User: My starting design is a nanobody against a Bacillus aspartyl-phosphate phosphatase of the Spo0E family.

Target: MLMAKLNDLIENKKLKLVELVKKHGFSHTKVLHLSQEIDKLINKYMIIKKEPYNSRVQSEQIHKINKENNLII

Nanobody: QVQLQESGGGLVQPGGSLRLSCIASGRTSSLHMAGWFRQVPGKERTFVSGIRWNSGDTYYVNSVKGRFTISRDRAKNTVYLQMNSLKPEDTAVYYCAAGLYGSGTEYWGQGTQVTVSS

The predicted pose of the binder on its target:
């Protein structure tokens, strides 16, 4: 669900970038800003894809277990 | 500044393939995006494909998706356009273009003719 929504957002913004490039070329400020935004989203997508259970889910589950049981530190 | 030189155009039959190359020289350290535009006589130059220089992320107009592939070799400062399944409507002069960070100036090559004819 999260990965699919992030992918849809990236693809939608890539379609918008193509329209800006058609209108303004590569050097326009709007093209630079949107292309940098897309790069940040792709980087986030690749980080989540490589470690989907390692950084967020496991950490959240361990934290939740520790909080609820007070035995697991 | 940046100089761009295209090569690889030519005459090809429908369904054929060509590979365009564009060598960038000069102050290329701040390239942000490079790619290809094309122009048919009497019409405006139109975007075909682009690539983000650092990330390598690629962009295409719908009419060329699945047929054209853009790539770059950062060590050679070269952008490529592999054109497969060519159609007569792909006939145009193809221009390499580049944009730099911190500059509103767009750099252009002199163009290379691609002709798709039976």
């Amino acid at each position: 669900m999260l990965m699919a929504k992030l992918n849809d957002l990236i693809e939608n913004k890539k379609l918008k970038l193509v329209e800006l490039v058609k209108k303004h070329g590569f050097s326009h400020t709007k093209v630079l800003h949107l292309s940098q935004e897309i790069d940040k989203l792709i980087n986030k997508y690749m980080i989540i894809k490589k470690e989907p259970y390692n950084s967020r889910v496991q950490s959240e589950q361990i934290h939740k277990i520790n909080k609820e049981n007070n035995l697991i530190i | 500044q940046v100089q761009l030189q295209e090569s690889g155009g030519g005459l090809v039959q429908p369904g054929g393939s060509l590979r365009l190359s564009c060598i960038a020289s000069g102050r290329t350290s701040s390239l942000h995006m490079a790619g290809w535009f094309r122009q048919v006589p009497g019409k405006e130059r139109t975007f075909v494909s682009g690539i983000r220089w650092n990330s390598g992320d690629t962009y295409y107009v719908n009419s060329v998706k699945g047929r054209f592939t853009i790539s770059r070799d950062r060590a050679k400062n070269t952008v490529y356009l592999q054109m497969n399944s060519l159609k007569p409507e792909d006939t145009a002069v193809y221009y390499c273009a580049a944009g730099l960070y911190g500059s509103g100036t767009e750099y252009w090559g002199q163009g290379t003719q691609v002709t798709v004819s039976s």

How does it sit on the target?

Advisor: Every structure here, and every gain, loss or tie, is computed rather than measured. Residues are numbered sequentially along each chain, without an antibody scheme.

The binder covers a target loop and the helices on either side. Its Met33, Phe37, Phe47, Ala97 and Glu106 surround the loop's Phe26, while its His32, Thr105 and Glu106 hydrogen-bond to the loop. On one helix, binder Tyr59 lies against target Lys14, Leu17 and Val18, and binder Asp57 forms a salt bridge with that lysine. On the other, binder Arg52 and Ser55 engage target Asp39, and binder His32 and Tyr101 touch target Leu32. This design is the reference until a candidate beats it.

User: Is valine in place of Tyr101, with asparagine in place of Thr105, neutral for binding?

Advisor: No, it's predicted to be detrimental. Valine hardly reaches target Leu32, where the tyrosine rests. Asparagine keeps the backbone hydrogen bond to target Ser27, but binder His32 and Thr58 lose hydrogen bonds, which may add to the cost.

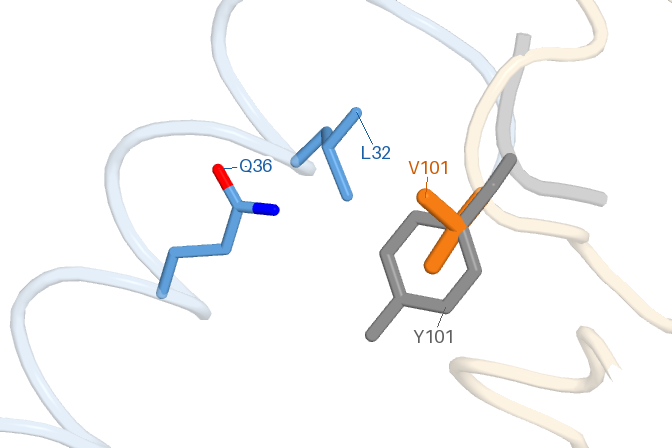
Valine (orange) in place of Tyr101 (gray), with target Leu32 and Gln36 (blue). The close-ups each come from a single predicted structure, whose polar contacts are dashed; the description keeps to bonds found in a majority of the models.

User: I'm considering ordering arginine in place of Met33 with serine in place of Thr105. Better or worse?

Advisor: Far worse; predicted binding drops, and no reliable pose emerges. Methionine gives target Phe26 a nonpolar neighbor, so a charge there may be hard to bury.

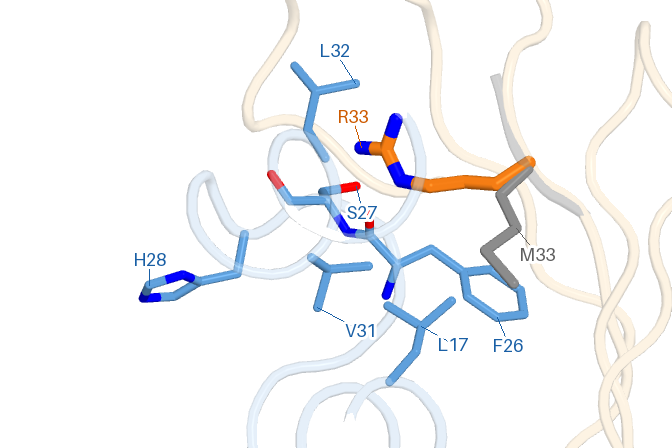
Arginine in place of Met33, laid onto the earlier pose near target Phe26, Val31 and Leu32.

User: With valine in place of Leu100 and asparagine in place of Thr105, is binding tighter or looser?

Advisor: Neither; it's expected to bind about as well. Binder Leu100 has no steady contact to lose, and valine only grazes target Leu32. The bond to target Ser27 survives, as it uses the binder's backbone. The reference stays.

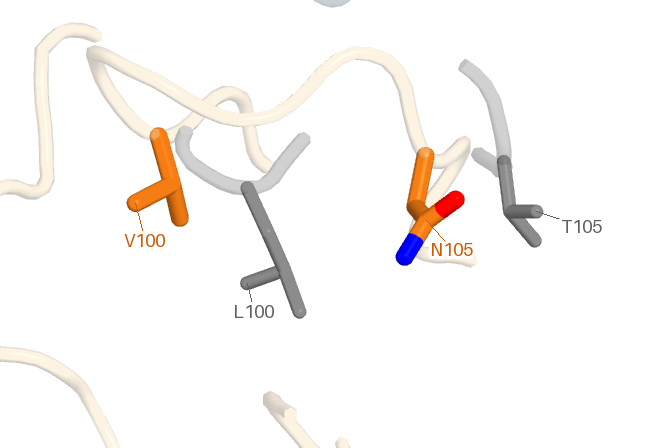
Valine in place of Leu100 and asparagine in place of Thr105.

User: Estimate whether phenylalanine in place of Tyr59, with tryptophan in place of Ala97, improves, impairs or maintains binding.

Advisor: It likely impairs it. The modelled binder sits differently, with phenylalanine leaving target Lys14 and reaching Val21 and Phe26. Tryptophan meets target Phe26 and Ser27, and its bulk may force the move.

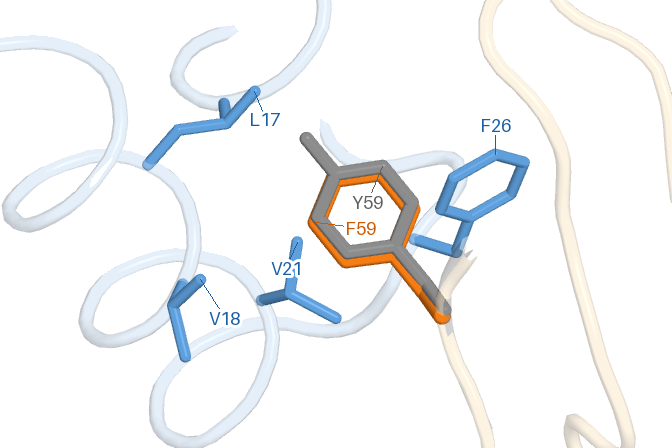
Phenylalanine in place of Tyr59 near target Leu17, Val18, Val21 and Phe26, with the old binder laid onto the new pose.

User: What do methionine in place of Ala97 and valine in place of Leu100 do to affinity?

Advisor: They sharply reduce predicted affinity. Methionine still touches target Phe26, but the pose shifts and binder Phe47 loses target Val18 and Lys22. Since the valine is tolerated in an earlier candidate, crowding at position 97 is the likelier cause.

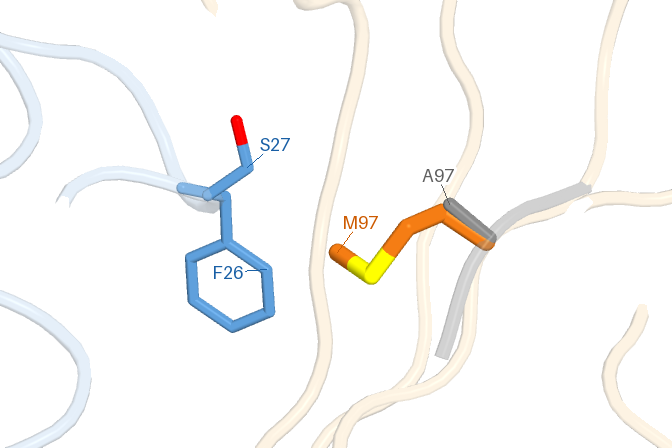
Methionine in place of Ala97 beside target Phe26 and Ser27, with the old binder laid onto the new pose.

User: Evaluate threonine in place of Tyr59 with aspartate in place of Leu100: better, worse or equivalent?

Advisor: A worse binder, by prediction. Of the tyrosine's target partners, threonine keeps only Val18. Aspartate brings a charge near target Leu32, and binder Tyr101 loses contact with that leucine. Either substitution could be responsible.

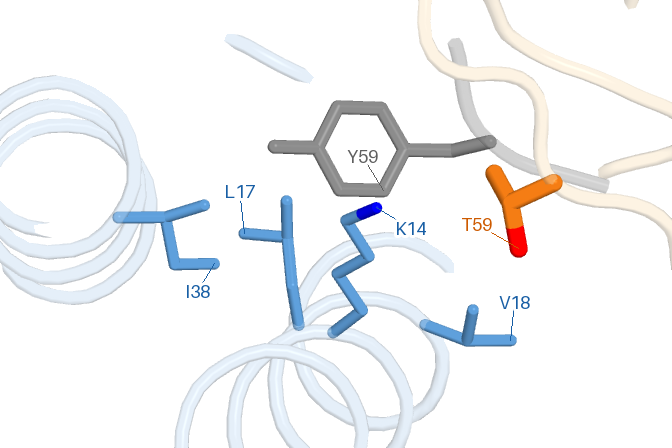
Threonine in place of Tyr59, with target Lys14, Leu17, Val18 and Ile38.

User: Is leucine in place of Met33, with glutamate in place of Asp57, a neutral change?

Advisor: No, it's predicted to be very detrimental. Leucine still meets target Phe26, and glutamate keeps the salt bridge to target Lys14. Binder His32, Ser55 and Thr58 lose hydrogen bonds, but new ones form to target Ser35, so the contacts don't readily explain so large a drop.

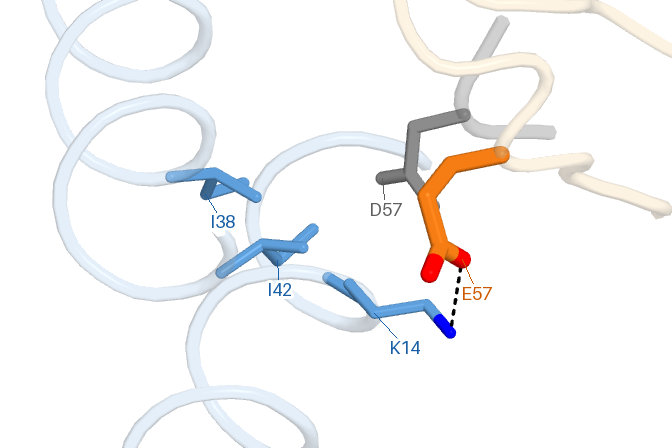
Glutamate in place of Asp57, with target Lys14, Ile38 and Ile42.

User: If I order lysine in place of Gly99 with serine in place of Gly104, should I expect better or worse binding?

Advisor: Much worse; the prediction finds no dependable pose. Both glycines lie close to the target loop, where side chains may lack room or restrict the bends CDR3 can make.

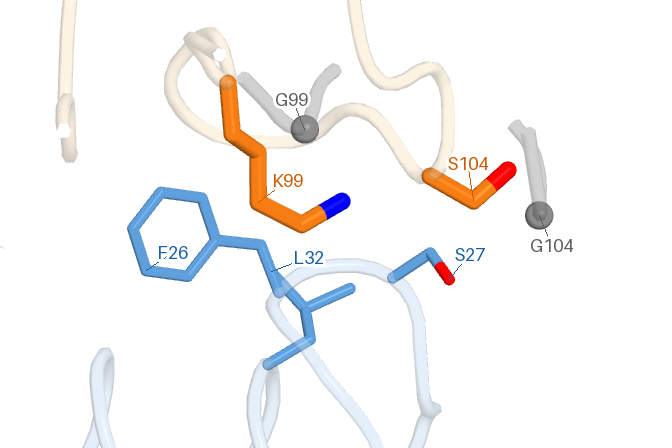
Lysine and serine in place of Gly99 and Gly104, with target Phe26, Ser27 and Leu32.

User: Does valine in place of Tyr59, with histidine in place of Thr105, bind more tightly or more loosely?

Advisor: More tightly, as modelled, and this becomes the reference. Valine keeps target Lys14 and Val18 but gives up Leu17, while histidine preserves the backbone bond to target Ser27. Binder Asp57 settles against target Lys14, away from the like charge of target Asp39. That may help, though some hydrogen bonds to the loop disappear and neither substitution can be credited alone.

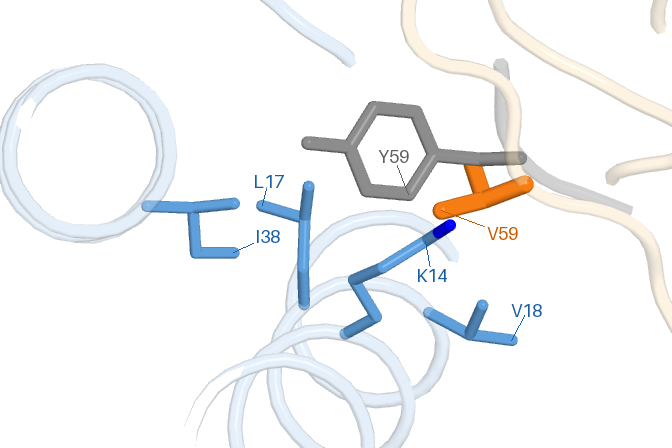
Valine in place of Tyr59, with target Lys14, Leu17, Val18 and Ile38.

User: Estimate the effect of serine in place of Asp57 with proline in place of Gly104.

Advisor: It likely improves binding, and both carry forward. Serine gives up the salt bridge to target Lys14 but removes a negative charge from the neighborhood of target Asp39. Proline, like glycine, only brushes target Ser27 and may stiffen CDR3. Binder His32 and Glu106 regain their predicted bonds to the target loop's backbone.

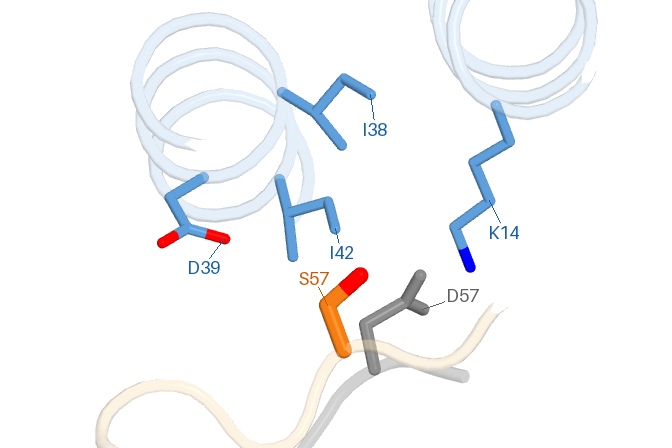
Serine in place of Asp57, with target Lys14, Ile38, Asp39 and Ile42.

User: What happens to affinity with tyrosine in place of Val59 and leucine in place of Gly99?

Advisor: Computed affinity falls steeply. Tyrosine recovers target Leu17, but leucine presses against target Phe26 and Leu32, where glycine takes little room. The pose shifts and binder Phe47 loses target Phe26, suggesting that the leucine crowds the site.

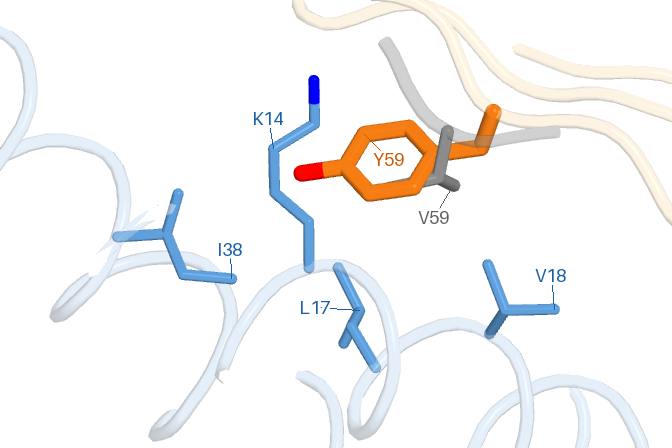
Tyrosine in place of Val59, with target Lys14, Leu17, Val18 and Ile38.

User: Evaluate alanine in place of Thr58 with tyrosine in place of Glu106.

Advisor: A far worse binder, by prediction. Alanine keeps the backbone bond to target Lys14. Tyrosine still covers target Gly25 and Phe26 but lacks glutamate's bond to the Ser27 backbone. These modest differences leave the size of the loss unexplained.

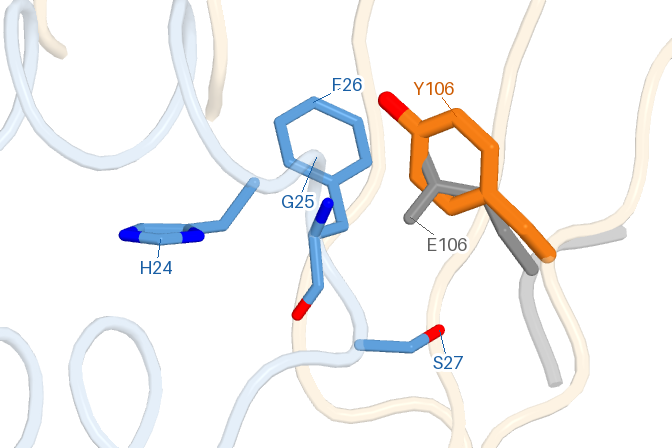
Tyrosine in place of Glu106, with target His24, Gly25, Phe26 and Ser27.

User: Is tyrosine in place of Val59, with methionine in place of Glu106, neutral?

Advisor: No, it's predicted to be beneficial, and this candidate is the new reference. Tyrosine adds target Leu17 and Ile38 to valine's contacts. Methionine forgoes glutamate's hydrogen bonds and lies along target Gly25, Phe26 and Ser27, while binder Ser57 gains a hydrogen bond to target Asp39. Broader nonpolar contact plausibly helps, but each substitution's share is unknown.

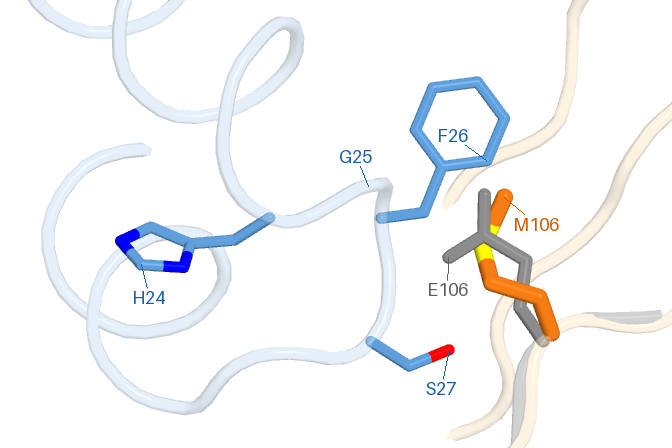
Methionine in place of Glu106, with target His24, Gly25, Phe26 and Ser27.

User: I might order aspartate in place of Gly50 with leucine in place of Tyr59. Better or worse than the reference?

Advisor: Far worse in the prediction, with no trustworthy pose. Binder Gly50 lies just beside target Phe26, so aspartate may push a charge into a nonpolar pocket. Losing the tyrosine ring could also matter.

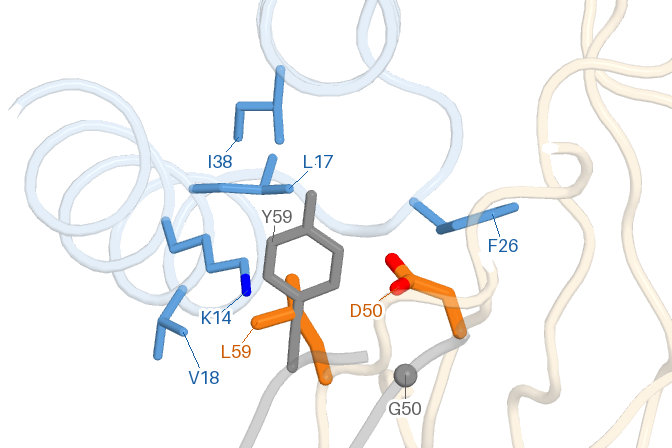
Aspartate and leucine in place of Gly50 and Tyr59, with target Lys14, Leu17, Val18, Phe26 and Ile38.

User: Is binding tighter or looser with phenylalanine in place of Tyr59 and lysine in place of Tyr101?

Advisor: Looser, as computed. Phenylalanine loses target Val18, and lysine finds no lasting partner where tyrosine leans on target Leu32. Binder Ser57 also loses its bond to target Asp39, so the cost may be spread over both helices.

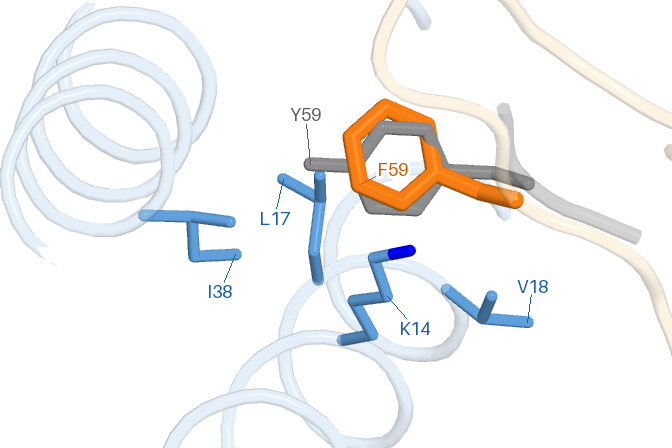
Phenylalanine in place of Tyr59, with target Lys14, Leu17, Val18 and Ile38.

User: Estimate the effect of leucine in place of His32 with valine in place of Met106.

Advisor: It's expected to impair binding severely, and the binder can't be placed with confidence. Leucine's side chain cannot make histidine's hydrogen bond to the target Phe26 backbone, and valine may be too short to lie along the loop.

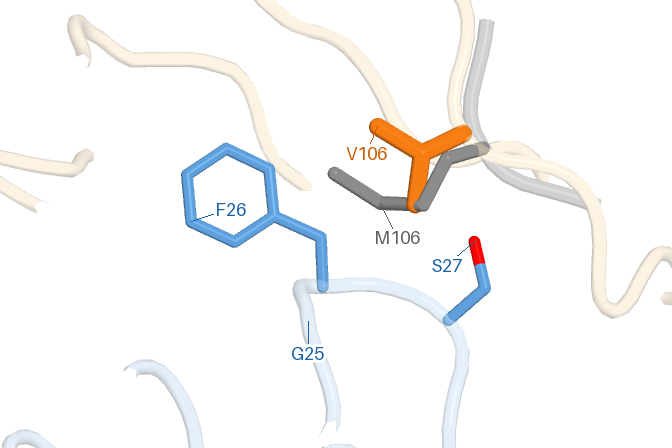
Valine in place of Met106, with target Gly25, Phe26 and Ser27.

User: What does leucine in place of His32, with tyrosine in place of Ala98, do to affinity?

Advisor: It greatly reduces predicted affinity. The new leucine still touches target Leu32 but loses the bond to target Phe26, which the tyrosine only skims. Both candidates lacking His32 fare badly, suggesting it matters, though neither isolates it.

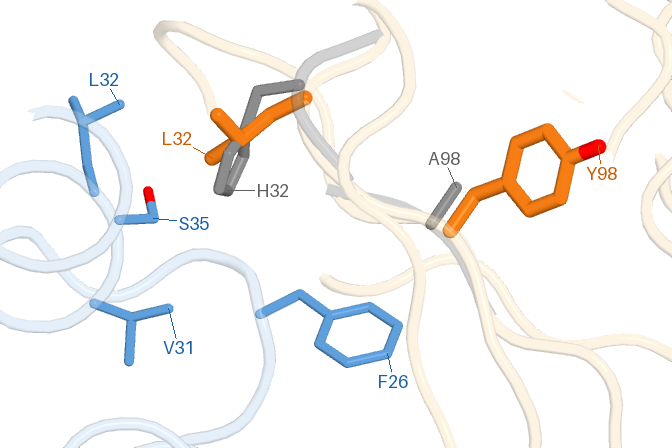
Leucine and tyrosine in place of His32 and Ala98, with target Phe26, Val31, Leu32 and Ser35.

User: Evaluate alanine in place of Gly35 with glutamine in place of Ala97.

Advisor: A much worse binder, as modelled, with no convincing pose. Both small residues border target Phe26, so enlarging them probably takes space its ring needs.

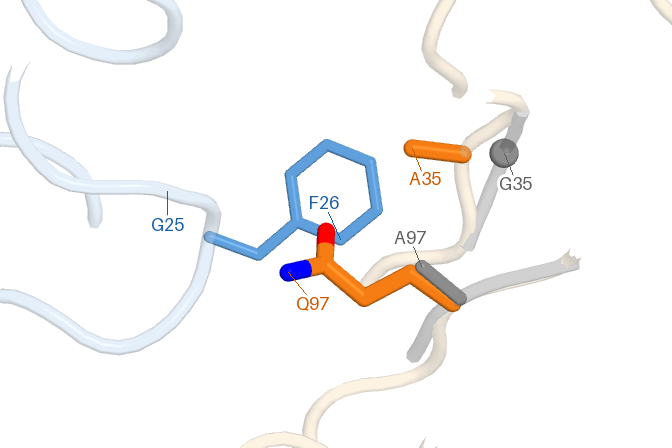
Alanine and glutamine in place of Gly35 and Ala97, laid onto the earlier pose beside target Gly25 and Phe26.

User: Is valine in place of Gly99, with asparagine in place of His105, neutral?

Advisor: No, it's predicted to be strongly detrimental, and the pose is uncertain. Asparagine at 105 keeps the backbone bond to target Ser27 in earlier candidates, whereas every replacement of binder Gly99 accompanies a large loss. That points toward the valine.

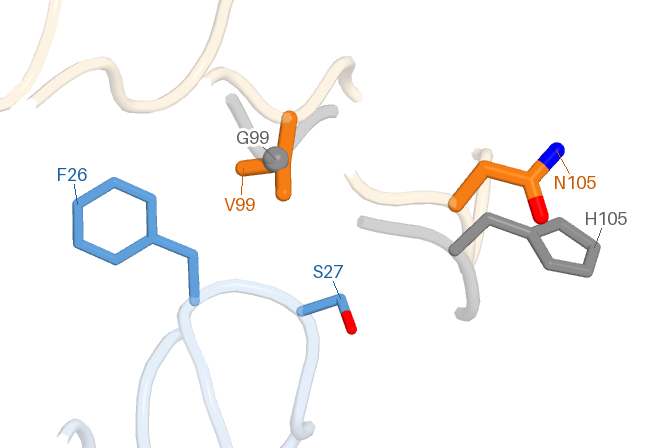
Valine and asparagine in place of Gly99 and His105, with target Phe26 and Ser27.

User: Which design comes out best overall?

Advisor: The one with serine in place of Asp57, proline in place of Gly104, histidine in place of Thr105 and methionine in place of Glu106, with Tyr59 restored. It's predicted to bind far better than the start, through a confidently modelled interface.

Its sequence: QVQLQESGGGLVQPGGSLRLSCIASGRTSSLHMAGWFRQVPGKERTFVSGIRWNSGSTYYVNSVKGRFTISRDRAKNTVYLQMNSLKPEDTAVYYCAAGLYGSPHMYWGQGTQVTVSS

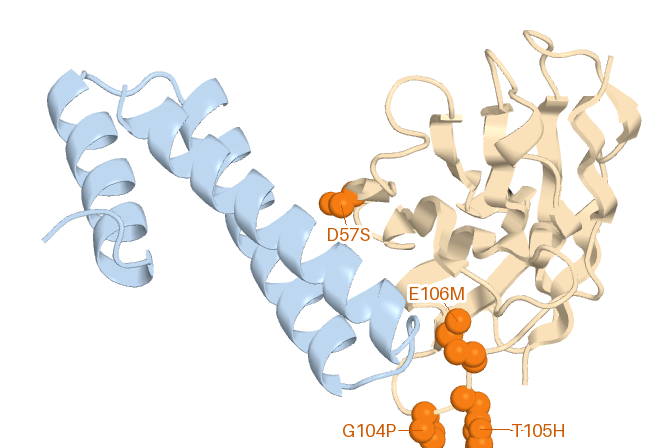
The whole complex, with the target pale blue, the binder pale orange and side chains that differ from the start as orange spheres.

User: What does this target want from a binder?

Advisor: The predictions favor a roomy, nonpolar pocket for target Phe26, lined by binder Met33, Phe37, Phe47 and Met106, with Gly35, Gly50, Ala97 and Gly99 kept small. They also favor hydrogen bonds to the target loop from binder His32 and the backbone at 105, with proline accepted at 104.

Along the helices, they favor binder Tyr101 against target Leu32, and tyrosine at 59 across target Lys14, Leu17, Val18 and Ile38, although valine there also appears in an improved candidate. Target Asp39 suits the positive charge of binder Arg52 and the small hydroxyl side chains of Ser55 and Ser57.

Because the substitutions come in pairs, these preferences are inferences. They argue against adding bulk or buried charge around target Phe26, placing an acidic side chain near target Asp39, and assuming that a conservative swap is harmless.